The target was a bacterial CinA C-terminal domain-containing protein, with this sequence: MAVKQDMETIEVIIGRLLRKRGWRLSIAESCTGGLIGHRITNVPGSSDYFDGGVITYSNDAKRELLKVPEETIATFGSVSHQTAVAMADGIRKLRGVEIGIGVTGIAGPAGGTAAKPVGLVYVALSSPVRVECKEFRFNGDREMIKLQASEAALNMLRRLLEEPVVV

The starting design was a 68-residue minibinder: DDDDDDDDDRTVSQDKLNKALQALRKKAKEMSIEEIEALIEKFKQKGVPQIFIILLEIMLDKKRRAAQ

Predicted starting complex, target first:
Amino acid sequence: MAVKQDMETIEVIIGRLLRKRGWRLSIAESCTGGLIGHRITNVPGSSDYFDGGVITYSNDAKRELLKVPEETIATFGSVSHQTAVAMADGIRKLRGVEIGIGVTGIAGPAGGTAAKPVGLVYVALSSPVRVECKEFRFNGDREMIKLQASEAALNMLRRLLEEPVVV
Amino acid sequence: DDDDDDDDDRTVSQDKLNKALQALRKKAKEMSIEEIEALIEKFKQKGVPQIFIILLEIMLDKKRRAAQ
């Protein structure tokens, strides 16, 4: 294999880190609309570590495809810490992979409220190390929110994968 | 629940990314289809982060549709 170049993108770095651990990844997208999957699959050979994913844009899709509990959506909403975690856990369990990503949020221009404004996005990771979720408040229009949300998800994944492996 | 730990650093990084994307989009609105195509190729050759290339591809598609 050639010597690492200074010009590696985050998607290439993630792939190398996943191969190092022997981990496979699957993703559950909502507001990002497949953008995370698009970025990952732009890397040649990503099928070595990328299992695939789903775009669960409706609440029914979250329940039926990912087994997100109906009471989670009813209690906390489809855009919530709890729903993002359930999406990440759901895709991880259903695909039998080491890492699941769940992303849900409000890309706009409609759909926000005072409590949950446009730009609110939750990104969750479910992994053998831990389950974590972060809340983001992105600025910009629909396209900018989607781009930023995809970057946030990949950064969270990279940071987790860069942690030392504990034996 | 542990979101508070990272808020300052993440907010600064998010602002920088947002500003870079907005600046590139503003510049791309002033460019021709041919100029955007050339910039995409230049960015690919230089290893520019994919997120900026994807933005340019979105802008290119919009300009091509508007020209139809």
């Amino acid at each position: 294999m050639a010597v690492k170049q200074d010009m590696e993108t985050i998607e290439v770095i993630i792939g190398r880190l996943l191969r190092k651990r022997g981990w496979r990844l699957s993703i559950a997208e909502s507001c990002t609309g497949g953008l995370i999957g698009h970025r990952i699959t732009n890397v040649p050979g990503s099928s070595d570590y990328f299992d695939g994913g789903v775009i669960t844009y409706s609440n029914d899709a979250k329940r039926e495809l990912l087994k997100v509990p109906e009471e989670t959506i009813a209690t906390f909403g489809s855009v919530s810490h709890q729903t993002a975690v359930a999406m990440a856990d759901g895709i991880r369990k259903l695909r039998g992979v080491e890492i699941g990503i769940g992303v849900t949020g409000i890309a706009g221009p409609a759909g926000g409220t005072a409590a949950k404004p446009v730009g609110l996005v939750y990104v969750a990771l479910s992994s053998p190390v831990r389950v974590e979720c972060k809340e983001f408040r992105f600025n910009g229009d629909r396209e900018m929110i989607k781009l930023q949300a995809s970057e946030a998800a990949l950064n969270m994944l990279r940071r987790l994968l860069e942690e030392p492996v504990v034996v | 629940d542990d979101d508070d730990d990272d808020d300052d650093d993440r907010t600064v990084s998010q602002d920088k990314l947002n500003k870079a994307l907005q600046a590139l989009r503003k510049k791309a609105k002033e460019m021709s289809i041919e100029e955007i195509e050339a910039l995409i190729e230049k960015f690919k050759q230089k290893g520019v982060p994919q997120i900026f290339i994807i933005l340019l591809e979105i802008m290119l598609d919009k300009k091509r549709r508007a020209a139809q």

The site centred on a target helix bearing Glu143, Met144, Leu147, Gln148 and Glu151, together with the preceding loop, which included Phe138 and Asp141. Beside it lay a largely polar patch formed by target Glu11, Arg39 and Asn42. The binder began with an aspartate-rich tail and had three helices. Helix 1 lay along the loop and central helix of the site, while helix 3 spanned the surface from that helix to the polar patch.

All structures here were modelled, so every effect on binding is a prediction, not a measurement. In each round, substitutions were made in the best binder so far, called the incumbent.

## Round 1: p.Arg25Val

Binder Arg25, in helix 1, formed salt bridges with target Asp141 and Glu143 and rested against Met144. Replacing it with valine was predicted to diminish binding sharply, and the starting design stayed.

Valine only grazed target Met144. Short and uncharged, it could not pair with the acidic residues, which probably explained much of the loss. A new salt bridge from binder Lys62 to target Asp141 did not compensate.

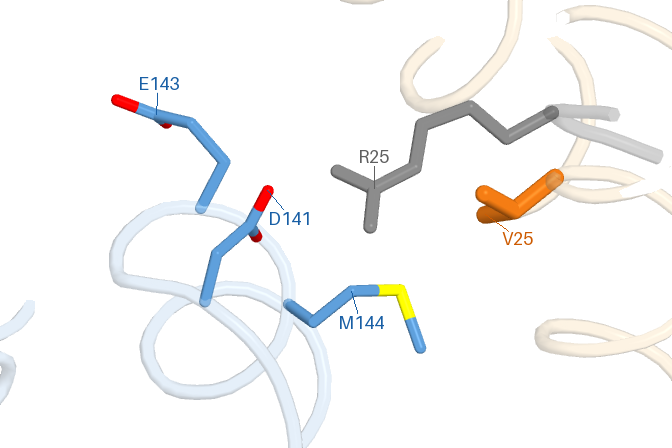
Binder p.Arg25Val beside target Asp141, Glu143 and Met144, with the old side chain in gray, the new one in orange and target residues in blue. Each close-up shows one of several predicted models, with close polar atoms joined by dashes; the text goes by what most predictions agree on, which may be fewer bonds.

## Round 2: p.Asp15Asn and p.Ile51Trp

Binder Asp15, in helix 1, had no lasting contact with the target, whereas Ile51, in helix 3, lay against target Leu147 and Glu151. The calculation strongly disfavored the pair, and both were dropped.

The binder could no longer be placed reliably, so no new contacts could be read. A bulky indole may not have fitted the space that isoleucine occupied, although neither substitution was tested alone.

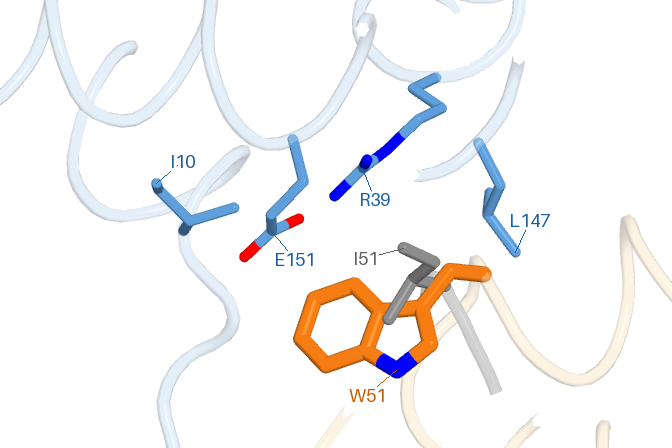
Binder p.Ile51Trp with target Ile10, Arg39, Leu147 and Glu151.

## Round 3: p.Gln50Asn

Binder Gln50, in helix 3, sat against target Glu11, Arg39 and Asn42, hydrogen bonding to Glu11, Asn42 and the backbone of Arg39. Shortening it to asparagine left predicted binding about the same, and the incumbent remained.

Asn50 kept the bond to target Glu11 and touched Thr9, but let go of Arg39 and Asn42. Either those contacts contributed little, or an easier fit offset their loss.

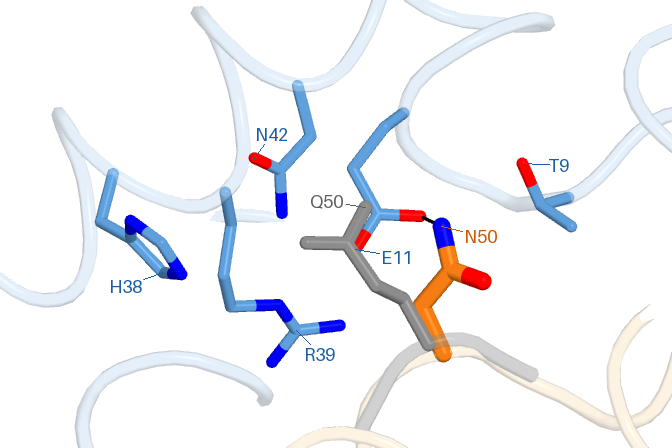
Binder p.Gln50Asn with target Thr9, Glu11, His38, Arg39 and Asn42.

## Round 4: p.Lys46Met

Binder Lys46, in helix 2, had no regular partner on the target. With methionine there, the modelled interface neither improved nor deteriorated, so lysine was retained.

Methionine found no partner either, suggesting that a charge at this position mattered little to the interface.

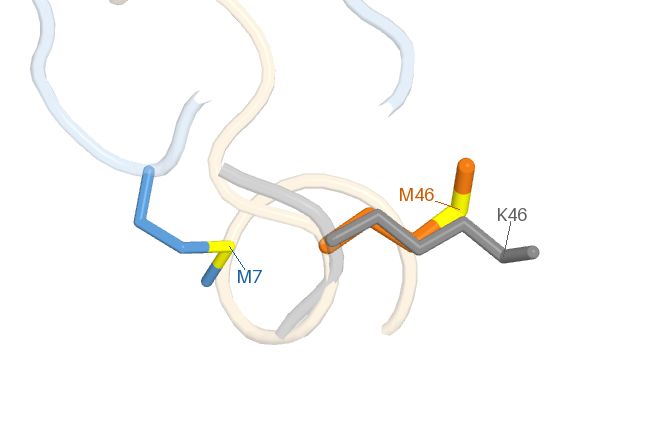
Binder p.Lys46Met with target Met7.

## Round 5: p.Gln50Trp

Tryptophan replaced binder Gln50, the residue hydrogen bonded to target Glu11, Asn42 and the Arg39 backbone. This was expected to hurt binding severely, and it was discarded.

The model gave no trustworthy arrangement of the complex. Since the smaller asparagine had been tolerated, the likely problem was a large, rigid ring crowding a polar patch.

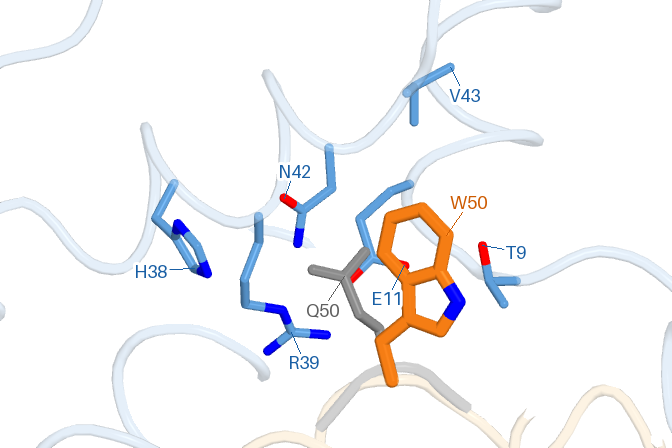
Binder p.Gln50Trp among target Thr9, Glu11, His38, Arg39, Asn42 and Val43.

## Round 6: p.Asp1His and p.Gln22Leu

Asp1, at the tip of the binder's tail, made no persistent target contact, while Gln22, in helix 1, leaned on target Met144. The modelled interaction got weaker with these substitutions, and neither was kept.

His1 stayed free, Leu22 still met target Met144, and binder Ile58 gained contact with target Leu147. These contacts did not explain the decline or show which substitution caused it.

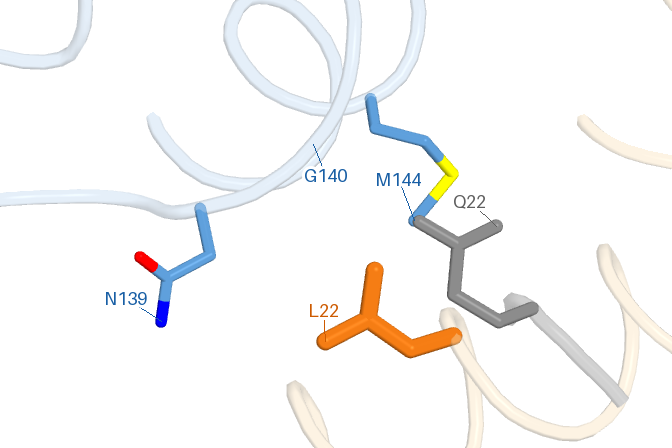
Binder p.Gln22Leu near target Asn139, Gly140 and Met144.

## Round 7: p.Asp1Asn

The binder's unengaged Asp1 was changed alone to its neutral amide counterpart. The calculation was essentially indifferent, and the starting design remained the incumbent.

Asn1 likewise had no lasting contact. Tolerance here hinted that Leu22 had been the liability in round 6, but asparagine was an imperfect stand-in for histidine.

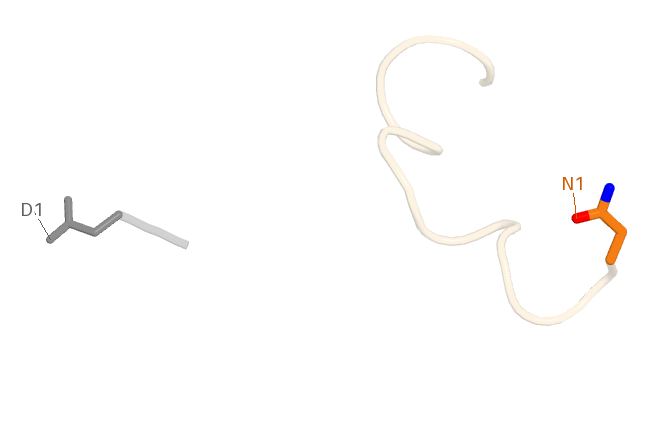
Binder p.Asp1Asn, with the old binder overlaid on the new pose and no target residue near enough to draw.

## Round 8: p.Val12Leu and p.Ala20Tyr

Neither binder Val12, in the loop before helix 1, nor Ala20, within that helix, touched the target consistently. Enlarging both was predicted to boost binding, and this design became the incumbent.

Tyr20 lay against target Ala2 and Val3, and Leu12 brushed Val3. Elsewhere, binder Thr11 gained a hydrogen bond to target Arg158, binder Gln14 bonded to the backbone of target Arg137, and binder Ile54 met target His38. Binder Arg10 left target Phe136 and the similarly charged Lys134. Added nonpolar contact and these adjustments may all have helped, but the credit could not be divided between the substitutions.

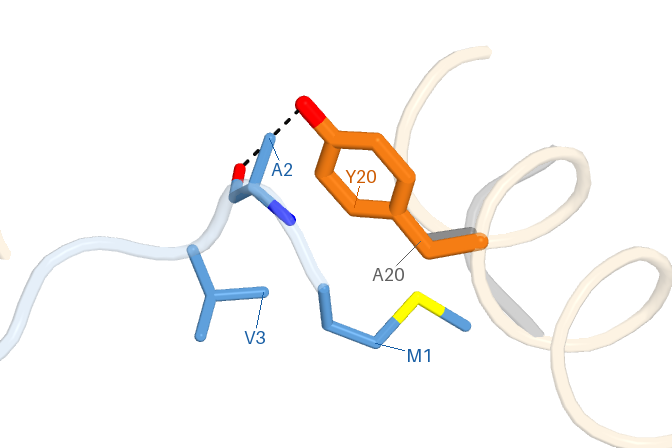
Binder p.Ala20Tyr beside target Met1, Ala2 and Val3.

## Round 9: p.Leu12Phe and p.Arg25Phe

Phenylalanine replaced both binder Leu12, which skimmed target Val3, and binder Arg25, which paired with target Asp141 and Glu143 and touched Met144. The modelled interface deteriorated greatly, so the incumbent stood.

Phe12 had no stable contact, and Phe25 rested on target Asp141 and Met144 without salt bridges. The binder shifted, gaining hydrogen bonds to target Gln148 and Glu11 but losing those to Arg158 and the Arg137 backbone, along with contact at Phe138. As in round 1, removing the positive charge was a plausible cause, though Phe12 may have contributed.

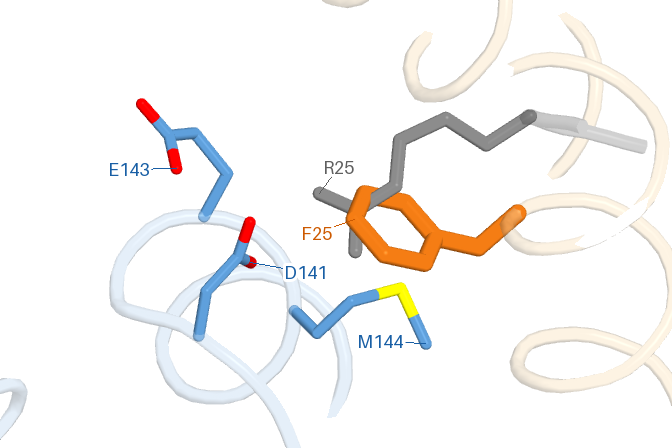
Binder p.Arg25Phe with target Asp141, Glu143 and Met144.

## Round 10: p.Lys46Gln

In this incumbent, binder Lys46 made glancing contact with target Gln5. Glutamine was expected neither to help nor to hurt binding, and it was not adopted.

The light contact disappeared at no evident cost. Together with the methionine result, this suggested that position 46 was peripheral.

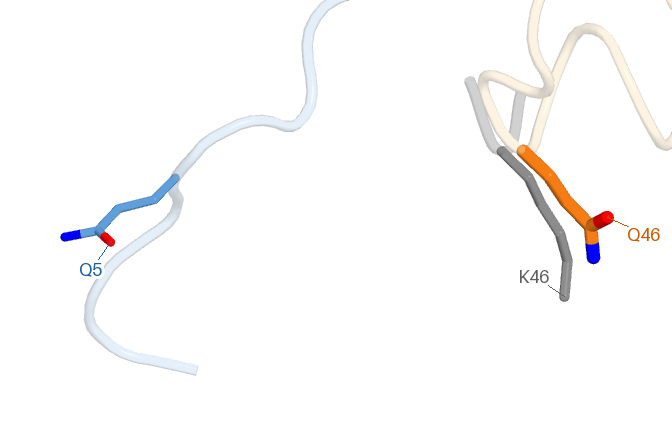
Binder p.Lys46Gln with target Gln5.

## Round 11: p.Gln50Ser

Binder Gln50 still lay against target Glu11, Arg39 and Asn42, with hydrogen bonds to Asn42 and the Arg39 backbone. With serine in its place, the modelled interaction got much stronger, and Ser50 joined Leu12 and Tyr20 in the incumbent.

Serine touched target Thr9 and hydrogen bonded to Glu11 and Arg39. Binder Ile51 gained contact with target Arg39, while binder Ile54 lost target Leu35 and His38. A compact hydroxyl side chain probably let helix 3 settle more comfortably while still satisfying polar partners. That reading fitted the series: tryptophan seemed too large, and asparagine, which also bonded to target Glu11, perhaps not small enough.

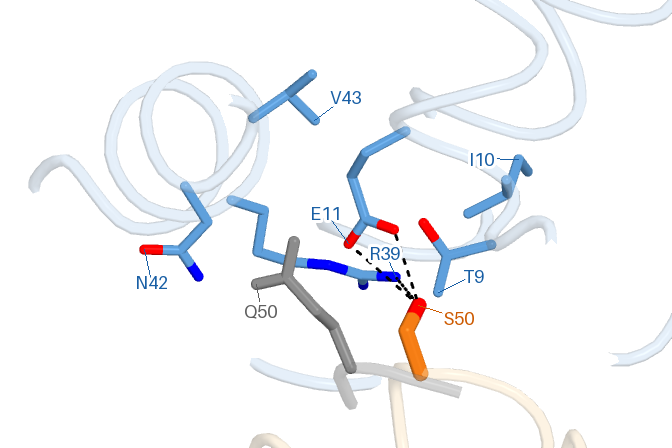
Binder p.Gln50Ser among target Thr9, Ile10, Glu11, Arg39, Asn42 and Val43.

## Round 12: p.Glu30Gln

Binder Glu30 sat in helix 1, outside the interface. Neutralizing it made no appreciable difference to predicted binding, and glutamate stayed.

Gln30 was also clear of the target, presumably too distant for the lost charge to matter.

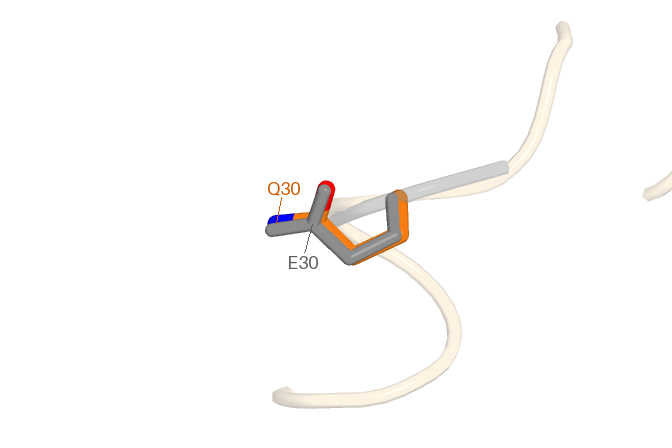
Binder p.Glu30Gln, with no target residue close enough to show.

## Round 13: p.Arg25Lys

Lysine preserved the charge of binder Arg25, which bridged to target Asp141 and Glu143 while lying against Met144. The substitution was disfavored by the calculation, and arginine was retained.

Lys25 kept the salt bridges but lost target Met144. Binder Asn18, Ile51 and Leu55 also lost contact with target Gln148, Arg39 and Met144, respectively, although binder Ile58 reached target Leu147. The penalty was milder than with valine, suggesting that charge supplied part of arginine's value and that its longer reach and flat guanidinium group supplied useful packing.

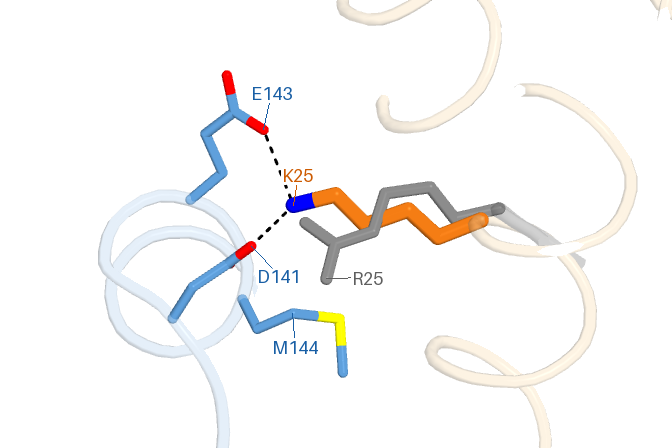
Binder p.Arg25Lys with target Asp141, Glu143 and Met144.

## Round 14: p.Asp3Asn

Asp3 belonged to the binder's acidic tail and had no settled target contact. The modelled interaction was about as strong with asparagine, and the incumbent was unchanged.

Asn3 did not engage the target either. As at position 1, a single tail charge appeared dispensable.

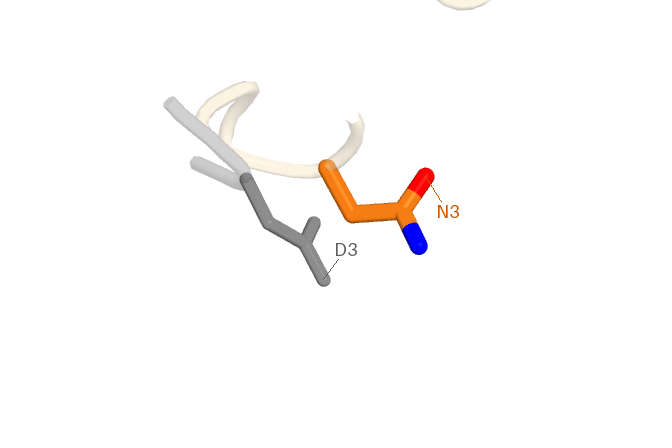
Binder p.Asp3Asn, with no target residue within drawing range.

## Round 15: p.Thr11Asp

Binder Thr11, in the loop before helix 1, hydrogen bonded to target Arg158. Aspartate was neither favored nor disfavored by the calculation, so threonine stayed.

Despite its negative charge, Asp11 formed no lasting salt bridge or other target contact. Binder Arg10 also ceased to sit near target Arg158, so reduced repulsion may have offset the lost bond, or the bond may have been worth little.

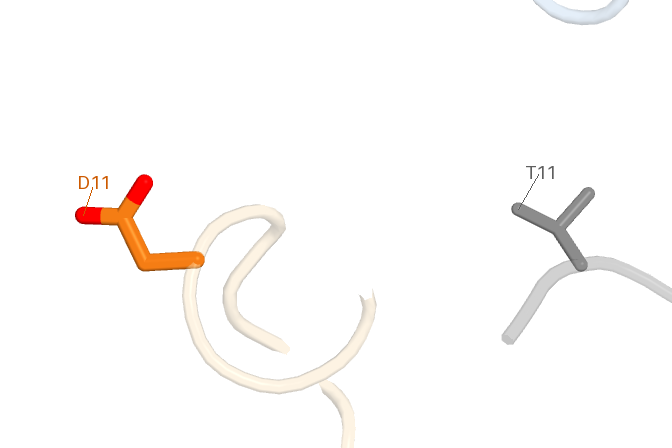
Binder p.Thr11Asp, with the old binder superimposed on the new pose and no target residue near enough to include.

## Round 16: p.Thr11Gly

Glycine removed the side chain of binder Thr11, the partner of target Arg158. Predicted binding again held level, and the substitution was not carried forward.

Gly11 made no sustained target contact. Two quite different replacements had now given up the hydrogen bond without penalty, suggesting that it added little, as is common when water can readily take a partner's place.

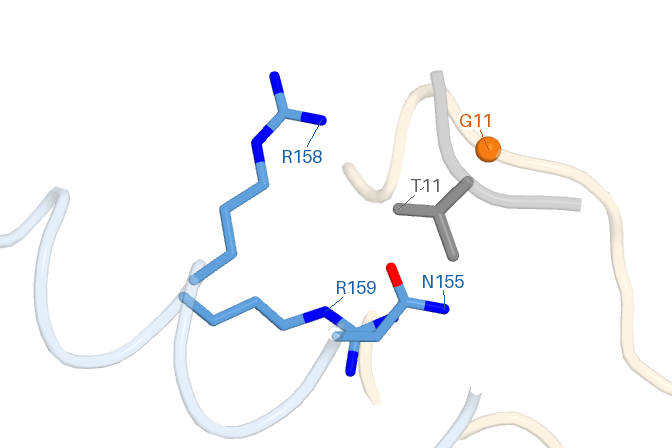
Binder p.Thr11Gly with target Asn155, Arg158 and Arg159.

## Round 17: p.Leu21Val

Binder Leu21, in helix 1, nestled against target Met144. Valine was predicted to diminish binding greatly and was rejected.

The binder's placement became too uncertain to assign contacts. Valine is shorter than leucine and, being branched at the beta carbon, less suited to a helix. It may have fallen short of the methionine, unsettled helix 1, or both.

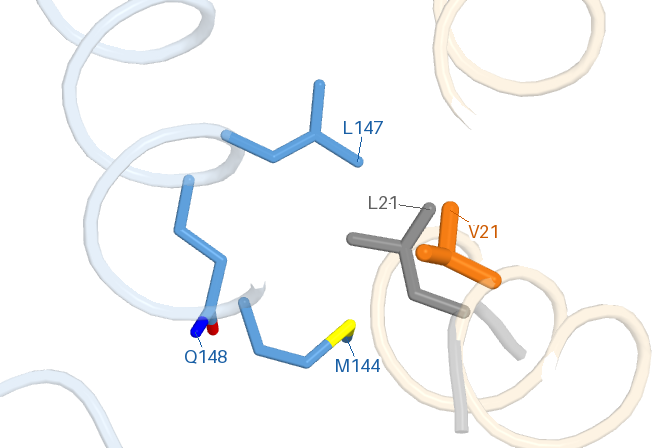
Binder p.Leu21Val with target Met144, Leu147 and Gln148.

## Round 18: p.Asn18Leu

Binder Asn18, about a helical turn from Leu21, touched target Asn139 and Gln148. The modelled interface improved with leucine, and the substitution was kept.

Leu18 retained those neighbours and added target Gly140 and Met144. Similar in size to asparagine but nonpolar, it probably extended the hydrophobic cover over the methionine while fitting against the adjacent loop.

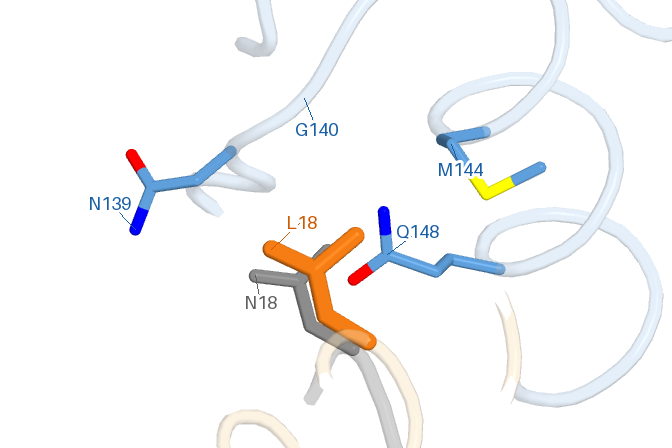
Binder p.Asn18Leu with target Asn139, Gly140, Met144 and Gln148.

## The resulting design

The best design overall carried p.Val12Leu, p.Asn18Leu, p.Ala20Tyr and p.Gln50Ser, and was predicted to bind far better than the starting design.

Its sequence was: DDDDDDDDDRTLSQDKLLKYLQALRKKAKEMSIEEIEALIEKFKQKGVPSIFIILLEIMLDKKRRAAQ

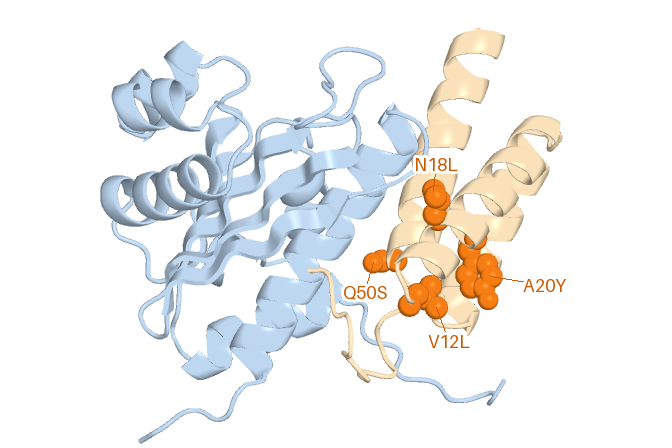
The whole final complex, with the target in pale blue, the binder in pale orange and side chains that differ from the start as orange spheres.

## What the predictions favored

On binder helix 1, the predictions favored leucines at positions 18 and 21 against target Met144, and arginine at position 25, which combined contact with that methionine and salt bridges to target Asp141 and Glu143. Binder Leu12 and Tyr20 were favored as a pair, although neither held a steady target contact in the final model, leaving their role uncertain.

On helix 3, position 50 was best served by serine, small and able to hydrogen bond to target Glu11 and Arg39. Binder Ile51 and Leu55 covered target Leu147, binder Ile54 met target Arg39, and binder Lys62 paired with target Glu143. None of these four was varied alone, so their preferred side chains remained unsettled.

The calculations argued against replacing binder Arg25, even with lysine, shortening Leu21 to valine, or putting tryptophan at position 50. Tryptophan at 51 and leucine at 22 were also suspect, though each came with a second substitution. Single changes at binder positions 1, 3, 11, 30 and 46 made little difference. Overall, the predictions favored a binder that fitted nonpolar side chains around target Met144, offered arginine to the neighbouring acids, and met the polar patch with a small hydrogen-bonding residue.